# Side-chain replacements in a minibinder against a thioesterase

An exposed strand poses two chemical problems at once. Its backbone needs hydrogen-bond partners in the right register, while its side chains present nonpolar patches right beside charged groups. A binder has to cover those patches without stranding the polar atoms it takes out of water. The site here, on a thioesterase from Bacteroidota (possibly one domain of the protein), combines such a strand with a helix and an N-terminal loop.

Target sequence: MARVKIDMPSAYRFSCAIPVRIGDVNYGGHLGNDAVVSILHESRLQFLASIGCTELDAFGTAMIMADLAVLYKGEGFYGDILTVEVTADELTSAGFDLFYRISAERDGKTAVLAEAKTGMICFNYEQRKVARLPEALKQKLI

Starting minibinder, 78 residues: SRRVPVTVVDDDGERLSLPMPESRARVLRAALAQPRVRVEYLLDMKVPFPDQVALLVSYVDEDGEPGRLLLIVARIRQ

Structure prediction before any mutation:
Amino acid sequence: MARVKIDMPSAYRFSCAIPVRIGDVNYGGHLGNDAVVSILHESRLQFLASIGCTELDAFGTAMIMADLAVLYKGEGFYGDILTVEVTADELTSAGFDLFYRISAERDGKTAVLAEAKTGMICFNYEQRKVARLPEALKQKLI
Amino acid sequence: SRRVPVTVVDDDGERLSLPMPESRARVLRAALAQPRVRVEYLLDMKVPFPDQVALLVSYVDEDGEPGRLLLIVARIRQ
Repeated sequence: MARVKIDMPSAYRFSCAIPVRIGDVNYGGHLGNDAVVSILHESRLQFLASIGCTELDAFGTAMIMADLAVLYKGEGFYGDILTVEVTADELTSAGFDLFYRISAERDGKTAVLAEAKTGMICFNYEQRKVARLPEALKQKLI
Repeated sequence: SRRVPVTVVDDDGERLSLPMPESRARVLRAALAQPRVRVEYLLDMKVPFPDQVALLVSYVDEDGEPGRLLLIVARIRQ
């Protein structure tokens, strides 16, 4: 029987802390599906900053998110301080995947709340075309 | 990167072809194969491009455990 899973990397090279804010929770008091997507986006920006780039400027090109998958594994709550671990892998000539693991502390133990991956494609907005992954960016990602 | 189509039929009977990388297709197919499955289009969720959809797959696995998979992917209308 096929289990529902994303094949996650064994190690992450970046980590950040993101608090759950009251606007992130739904009426039922749990971290909302869309709030998780926003938290992933925030963590991606922090990761990119840690390697000297932004989504609009990554060593001579921009990047866009071509696709996203999130597997929700636990609930988040107002007041949680989420640890979001990020790493890049599966580099191609024009892009790469980012892998994310969101966790919170529960009773002295780490609870995984979500696992995710986003497909990132290098893009030239002026030419409106997919761009090659710059070598400088590649070196930062490996 | 190679994209493969996955066909989804929503509660309204609409068939959509969702081209996506093989790794995403594997996750989606696994979720759709669970004993109890509901597929929901999240029309209010912001997506990067107009041809993309946000798809929430809610399921209960063979052990009775609930799960949720969210995808943002391109679509091709039939």

Every structure and every verdict on binding below comes from computation rather than experiment.

In the starting model, the binder's fifth strand pairs with the target's backbone at Leu68, Val70 and Tyr72. The binder's helix lies against target Val4, Ile6, Asp67 and Lys117. Each variant is compared with the reference, the best design so far, which is initially the starting sequence. Replaced residues always belong to the binder, and the partners they touch belong to the target.

## Variant 1: Y59M, E62A, R68L

Tyr59 rests on target Val4, and Glu62 on Met1. Arg68 hydrogen-bonds to target Asn33, forms a salt bridge with Glu75, and meets Tyr72 through both backbone and packing.

The combination is computed to be strongly unfavorable and is discarded. Leu68 keeps only Tyr72, and Ala62 shifts to target Arg3, Val4 and Lys5. Met59 reaches Val4 and Leu71, though a flexible chain may cover them less well than a ring.

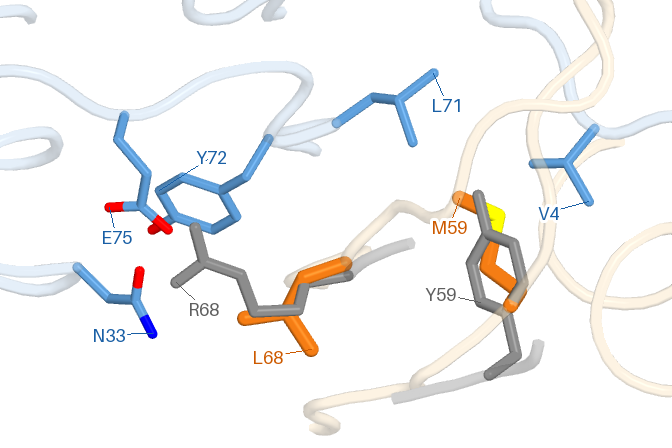
R68L and Y59M near target Val4, Asn33, Leu71, Tyr72 and Glu75, with old side chains gray, new ones orange and target residues blue. Here and below, any dashes link polar atoms that lie close in one sampled model; a bond that most other predictions lack is treated as absent in the text.

## Variant 2: L56Y, L69Y, L70Y

Leu56 grazes target Asn33 and Tyr72, and Leu69 grazes Val70 and Leu71. Leu70 pairs with the backbone of target Val70 and nestles against Leu68, Val70 and Tyr72.

These tyrosines are computed to be very unfavorable, so the reference stands. No reliable binding pose emerges. Bulky rings on neighboring strands may crowd the sheet.

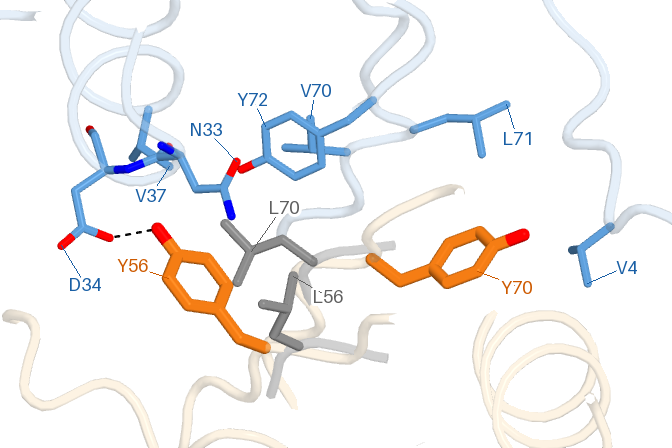
L70Y and L56Y with target Asn33, Asp34, Val37, Val70 and Tyr72.

## Variant 3: Q34E, R68K, I72L

Gln34 hydrogen-bonds to the backbone of target Ala2 and touches Val4. Arg68 links Asn33, Tyr72 and Glu75. Ile72 pairs with target Leu68 and packs against it and Met65.

Although chemically modest, the set is computed to be strongly unfavorable and is dropped. Glu34 trades its Ala2 bond for a salt bridge with target Arg3, Lys68 misses Glu75, and Leu72 misses Met65. Small losses may add up, but no single cause stands out.

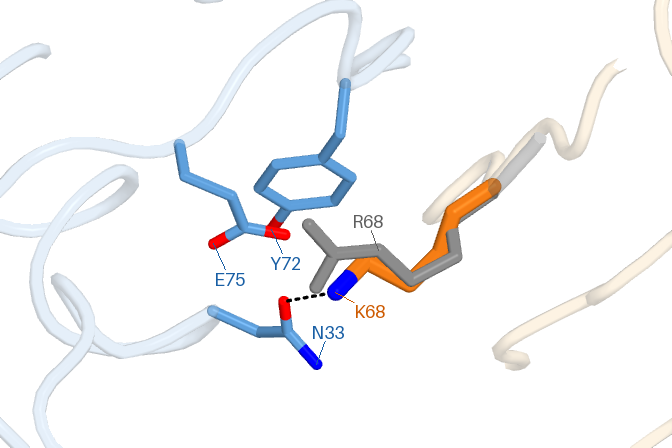
R68K beside target Asn33, Tyr72 and Glu75.

## Variant 4: Y59I, E62G, R68E

Tyr59 covers target Val4, Glu62 touches Met1, and Arg68 engages Asn33, Tyr72 and Glu75.

The result is computed to be heavily unfavorable, and nothing is kept. The binder cannot be placed with confidence, so contacts offer no explanation. Losing the ring at 59 while loosening a nearby loop with glycine is one possibility.

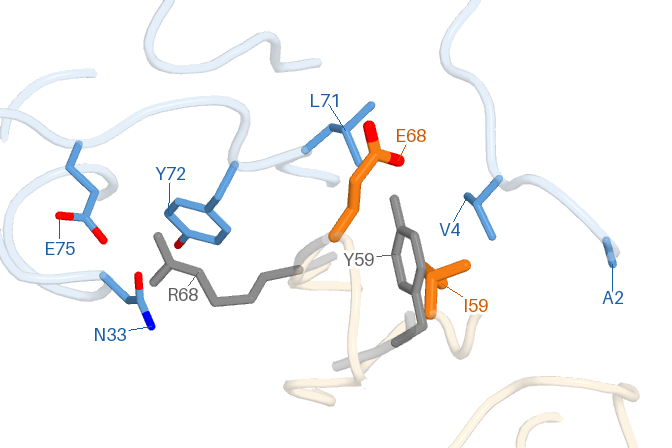
R68E and Y59I with target Val4, Asn33, Leu71, Tyr72 and Glu75.

## Variant 5: A30G, L56M, L69Q

Ala30, in the helix, sits against target Val4. Leu56 only brushes Asn33 and Tyr72, as Leu69 does Val70 and Leu71.

This variant is computed to be strongly unfavorable and is set aside, with no dependable pose. Glycine tends to destabilize helices, and the leucines may support the binder's own fold.

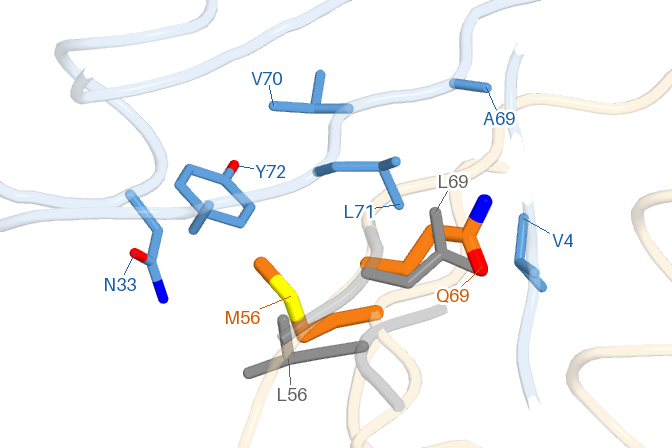
L69Q and L56M near target Asn33, Val70, Leu71 and Tyr72.

## Variant 6: R3N, P48I, Y59V

Arg3 forms a salt bridge with target Asp67, Pro48 leans on Met65, and Tyr59 lies on Val4.

Together the replacements are computed to be very unfavorable, leaving the reference in place. The pose is too uncertain to read. Valine may be too short to do the ring's job, and removing proline could reshape its loop.

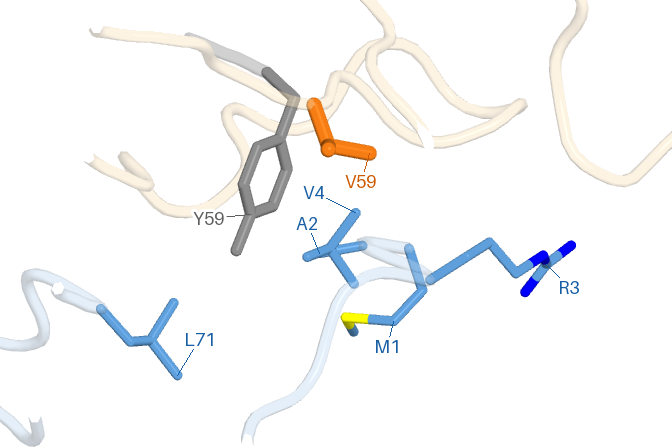
Y59V with target Met1, Ala2, Arg3, Val4 and Leu71.

## Variant 7: R3H, R26Q, V73W

Arg3 pairs its charge with target Asp67. Arg26 is in marginal contact with Asp7, and Val73 with Asp67.

The change is computed to be unfavorable and is not adopted. His3 and Gln26 find no stable partner, Trp73 merely skims Ala66 and Asp67, and binder Val27 loses Ile6. The large ring apparently adds too little packing to offset the losses.

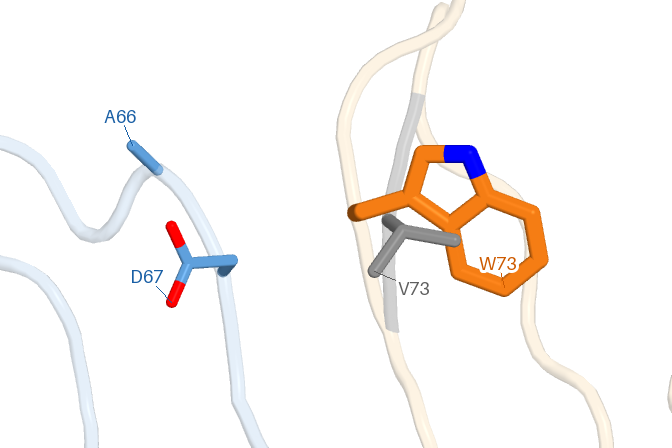
V73W beside target Ala66 and Asp67.

## Variant 8: V27F, F49V, V73K

Val27 packs against target Ile6 and Phe49 against Ile64, while Val73 hardly reaches Asp67.

This trio is computed to be strongly unfavorable and is discarded. Phe27 touches Ile6 and Ala69, Val49 loses Ile64, and Lys73 stays peripheral. Binder Pro48 and Gln52 also lose their partners, Met65 and Ala66. A ring wedged under the helix, or a shortened side chain in the loop, may shift how the binder sits.

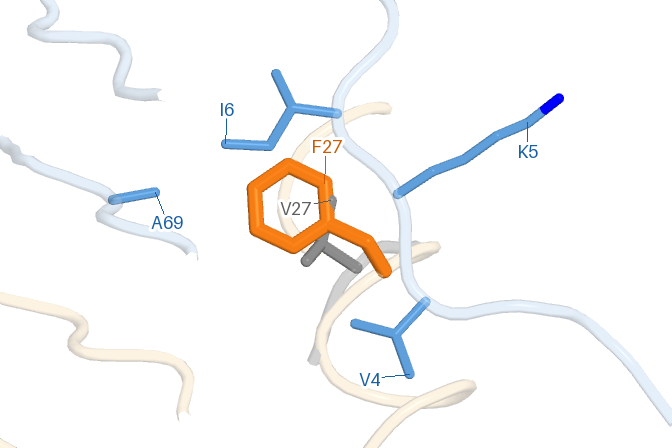
V27F among target Val4, Lys5, Ile6 and Ala69.

## Variant 9: Q34R, L56Y, Y59K

Gln34 contacts target Val4 and the Ala2 backbone, Leu56 grazes Asn33 and Tyr72, and Tyr59 also covers Val4.

The outcome is computed to be severely unfavorable, so the reference holds. Tyr56 gains real contact with Asn33 and Tyr72, but Arg34 loses the Ala2 bond and Lys59 has no steady partner. The backbone bond to target Tyr72 moves from binder Arg68 to Leu69, suggesting disturbed strand pairing. Lysine is probably a poor cover for nonpolar Val4.

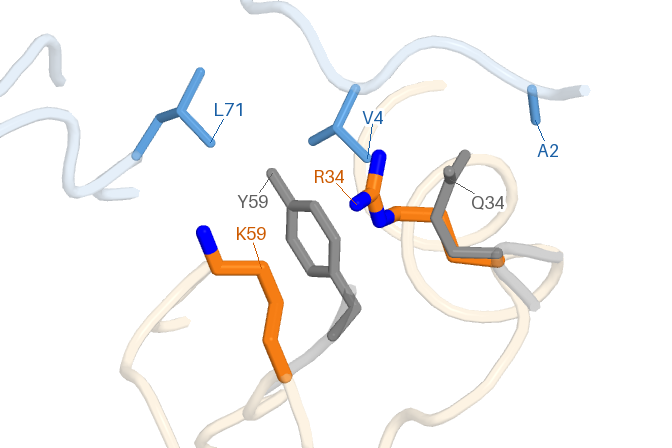
Q34R and Y59K with target Ala2, Val4 and Leu71.

## Variant 10: R3K, L70I, I72N

Arg3 bridges to target Asp67. Leu70 and Ile72 pair with the target's strand and together cover Met65, Leu68, Val70 and Tyr72.

These replacements are computed to be strongly unfavorable and are left behind. Lys3 loses Asp67. Ile70 keeps its backbone bond but packs on Asn33 instead, while Asn72 bonds to the backbone of target Ala66 and Leu68 and gives up Met65. The new polar bonds probably cannot repay the lost hydrophobic cover.

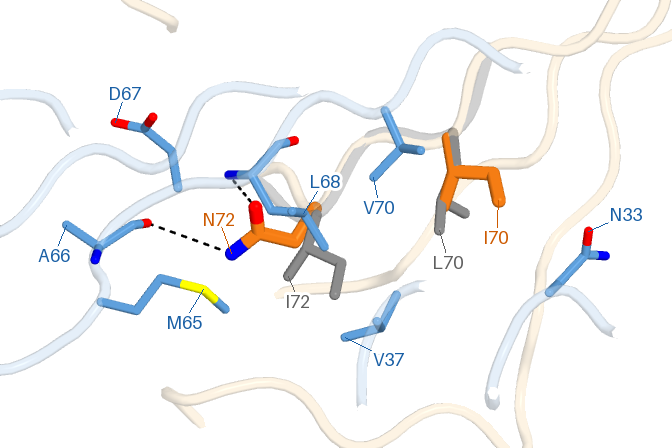
L70I and I72N near target Asn33, Met65, Ala66, Leu68 and Val70.

## Variant 11: R24K, A31L, F49Y

Arg24 forms salt bridges with target Asp67 and Asp97, but also presses against positively charged Lys117. Ala31 touches Val4, and Phe49 touches Ile64.

The set is computed to be very unfavorable and is not retained. Lys24 keeps Asp67 and adds packing on Leu68 and Ala69, but loses Asp97 and remains near Lys117. Tyr49 adds a hydrogen bond to target Tyr125. Leu31 still meets Val4, yet binder Val27, Ala30 and Gln34 lose their packing on the N-terminal loop, which the larger side chain may push away.

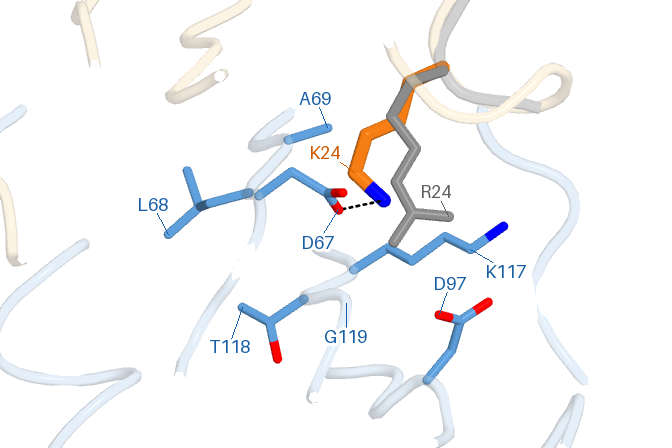
R24K among target Asp67, Leu68, Ala69, Asp97 and Lys117.

## Variant 12: R24K, Y59R, L69H

Arg24 sits among target Asp67, Asp97 and Lys117. Tyr59 covers Val4, and Leu69 lightly touches Val70 and Leu71.

This combination is computed to be strongly unfavorable, and the reference is unchanged. No trustworthy pose is found. Polar groups at 59 and 69 plausibly suit their nonpolar surroundings poorly.

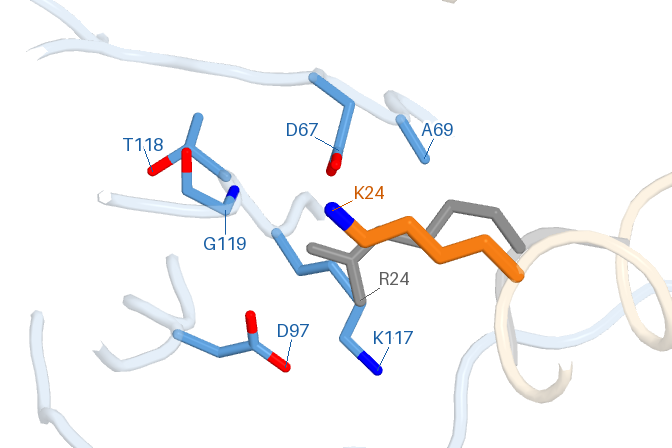
R24K, with the variant laid onto the earlier design's pose, near target Asp67, Asp97 and Lys117.

## Variant 13: R24Y, V27A, A74P

Arg24 bridges target Asp67 and Asp97 beside the like charge of Lys117. Val27 touches Ile6, and Ala74 has no stable partner.

The variant is computed to be favorable and becomes the reference, with all three replacements carried forward. Tyr24 packs across target Asp67, Leu68, Ala69 and Lys117, hydrogen-bonding to Asp67 and the Lys117 backbone. Ala27 only grazes the N-terminal loop, as Pro74 does Ala66. A neutral ring that fills this patch without repelling Lys117 is the likeliest explanation, though its share is not isolated.

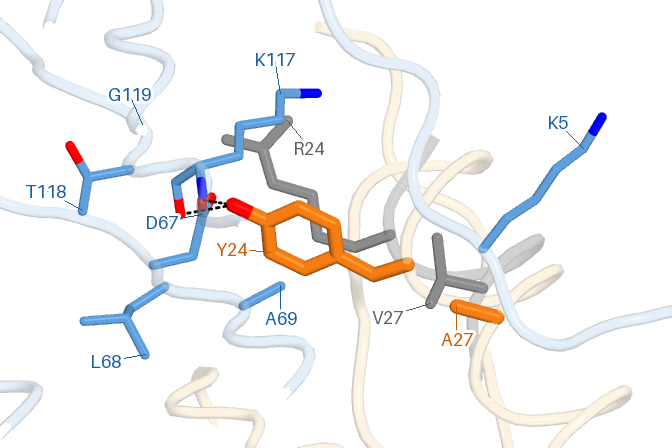
R24Y and V27A with target Lys5, Asp67, Leu68, Ala69 and Lys117.

## Variant 14: Y24F, A33G, F49R

Tyr24 both packs and hydrogen-bonds at target Asp67 and Lys117. Ala33 brushes Met1, and Phe49 rests on Ile64.

The effect is computed to be about neutral, so the reference stays. Phe24 keeps the packing without the hydrogen bonds, Gly33 still brushes Met1, and Arg49 retains Ile64. This suggests that the ring at 24 matters more than its hydroxyl.

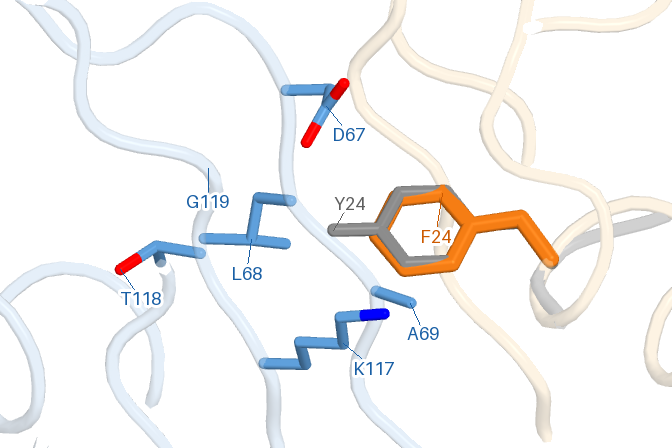
Y24F against target Asp67, Leu68, Ala69 and Lys117.

## Variant 15: A27Q, F49K, Y59F

Ala27 skims target Val4, Lys5 and Ile6. Phe49 lies against Ile64, and Tyr59 against Val4.

Binding is computed to be essentially unchanged, and the variant is not kept. Gln27 packs on Ile6, Lys49 barely reaches Ile64, and Phe59 covers both Val4 and Leu71. Position 59 appears able to spare its hydroxyl when the ring remains.

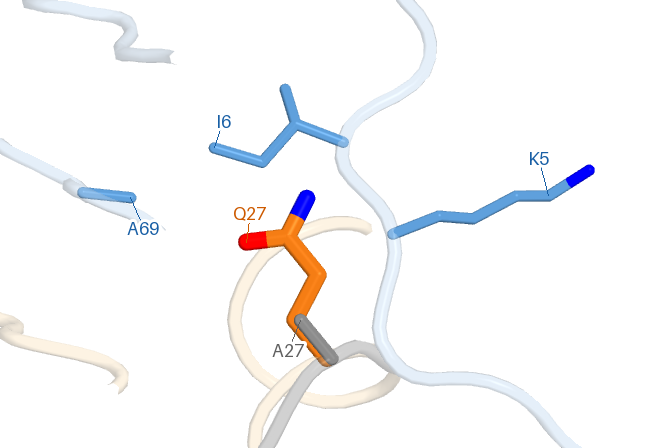
A27Q near target Lys5, Ile6 and Ala69.

## Variant 16: P19L, F49R, Y59W

Pro19 has no steady target partner, Phe49 touches target Ile64, and Tyr59 touches Val4.

These replacements are computed to be favorable, and all enter the new reference. Leu19 stays out of contact and Arg49 keeps Ile64. Trp59 spans target Val4 and Leu71, although binder Leu70 loses its packing on Val70. Methionine and phenylalanine reach the same pair, so any advantage of tryptophan probably lies in its broad, rigid face. An indirect effect of Leu19 remains possible.

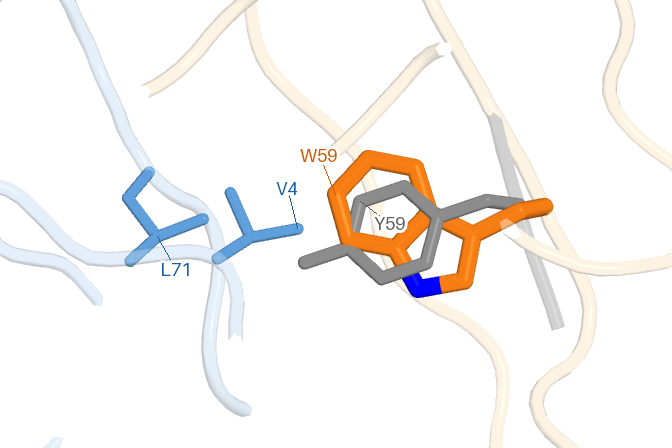
Y59W with target Val4 and Leu71.

## Variant 17: R3M, R26E, R68E

In this reference, Arg3, Arg26 and Arg68 form salt bridges with target Asp67, Asp7 and Glu75, respectively. Arg68 also contacts Asn33 and Tyr72.

The exchange is computed to be roughly neutral and is not carried forward. All those salt bridges disappear, as does the Asn33 bond, while Glu68 keeps its backbone pairing and packing with Tyr72. These charge pairs seem to contribute little here, perhaps because water competes for them. That cautions against blaming the arginines alone for earlier losses.

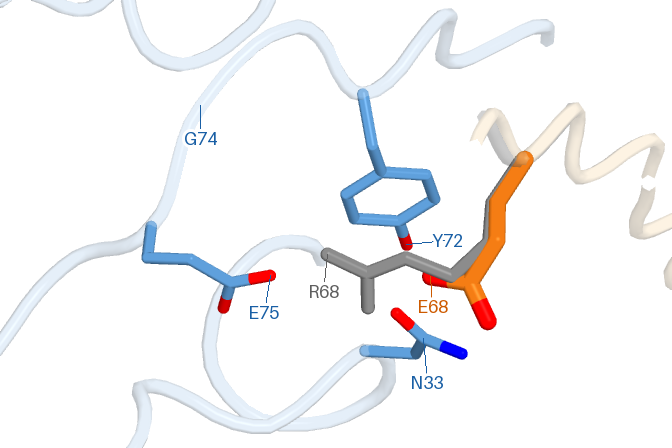
R68E near target Asn33, Tyr72, Gly74 and Glu75.

## Variant 18: R49I, L71F, I72V

Arg49 packs on target Ile64 and Leu71 on Ala69. Ile72 meets target Leu68 through backbone and side chain.

The set is computed to make little difference, so the reference remains. Ile49 and Phe71 keep the same partners, and Val72 adds Met65. Elsewhere, binder Leu69 gains target Leu71, while Ser23 loses Lys117 and Leu70 loses Leu68. With strand pairing intact, these nonpolar adjustments seem to balance out.

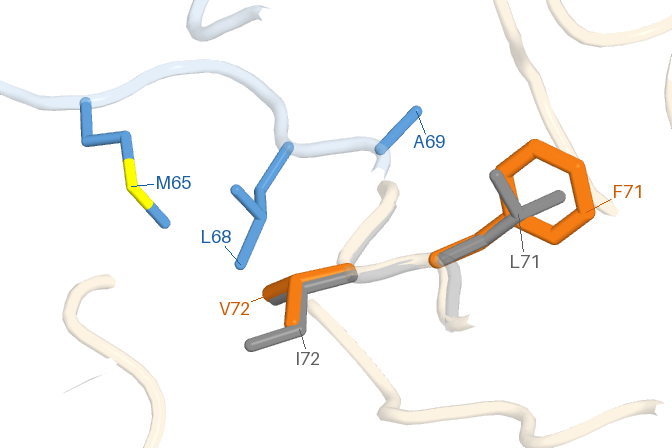
I72V and L71F with target Met65, Leu68 and Ala69.

## What the target asks of a binder

The best design is variant 16, carrying P19L, R24Y, V27A, F49R, Y59W and A74P. It is computed to be much more favorable than the start, with a confidently modelled interface.

Final sequence: SRRVPVTVVDDDGERLSLLMPESYARALRAALAQPRVRVEYLLDMKVPRPDQVALLVSWVDEDGEPGRLLLIVPRIRQ

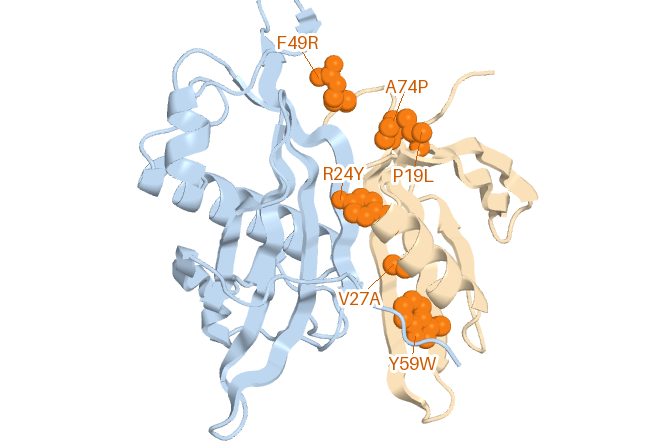
The final complex, with the target pale blue, the binder pale orange and side chains that differ from the start as orange spheres.

The predictions favor a binder strand whose positions 68, 70 and 72 pair with target Tyr72, Val70 and Leu68. Leucine at 70 and a branched nonpolar residue at 72 supply the hydrophobic cover.

They also favor aromatic rings on either side of this arrangement. Tyrosine or phenylalanine at binder 24 fills the patch formed by target Asp67, Leu68, Ala69 and Lys117. Tryptophan at 59 spans target Val4 and Leu71, and every variant with a nonaromatic residue there is computed to be strongly unfavorable. Alanines at 30 and 31, with Gln34, appear to let the target's N-terminal loop lie close.

Position 49 accepts several side chains that reach target Ile64, and the salt bridges from 3, 26 and 68 look dispensable once both rings are present. The predictions discourage extra bulk at 27 and 31 in the form of phenylalanine or leucine, respectively, polar replacements at 69 and 72, and loss of the ring at 59. Because replacements always come in groups, each of these preferences remains an inference.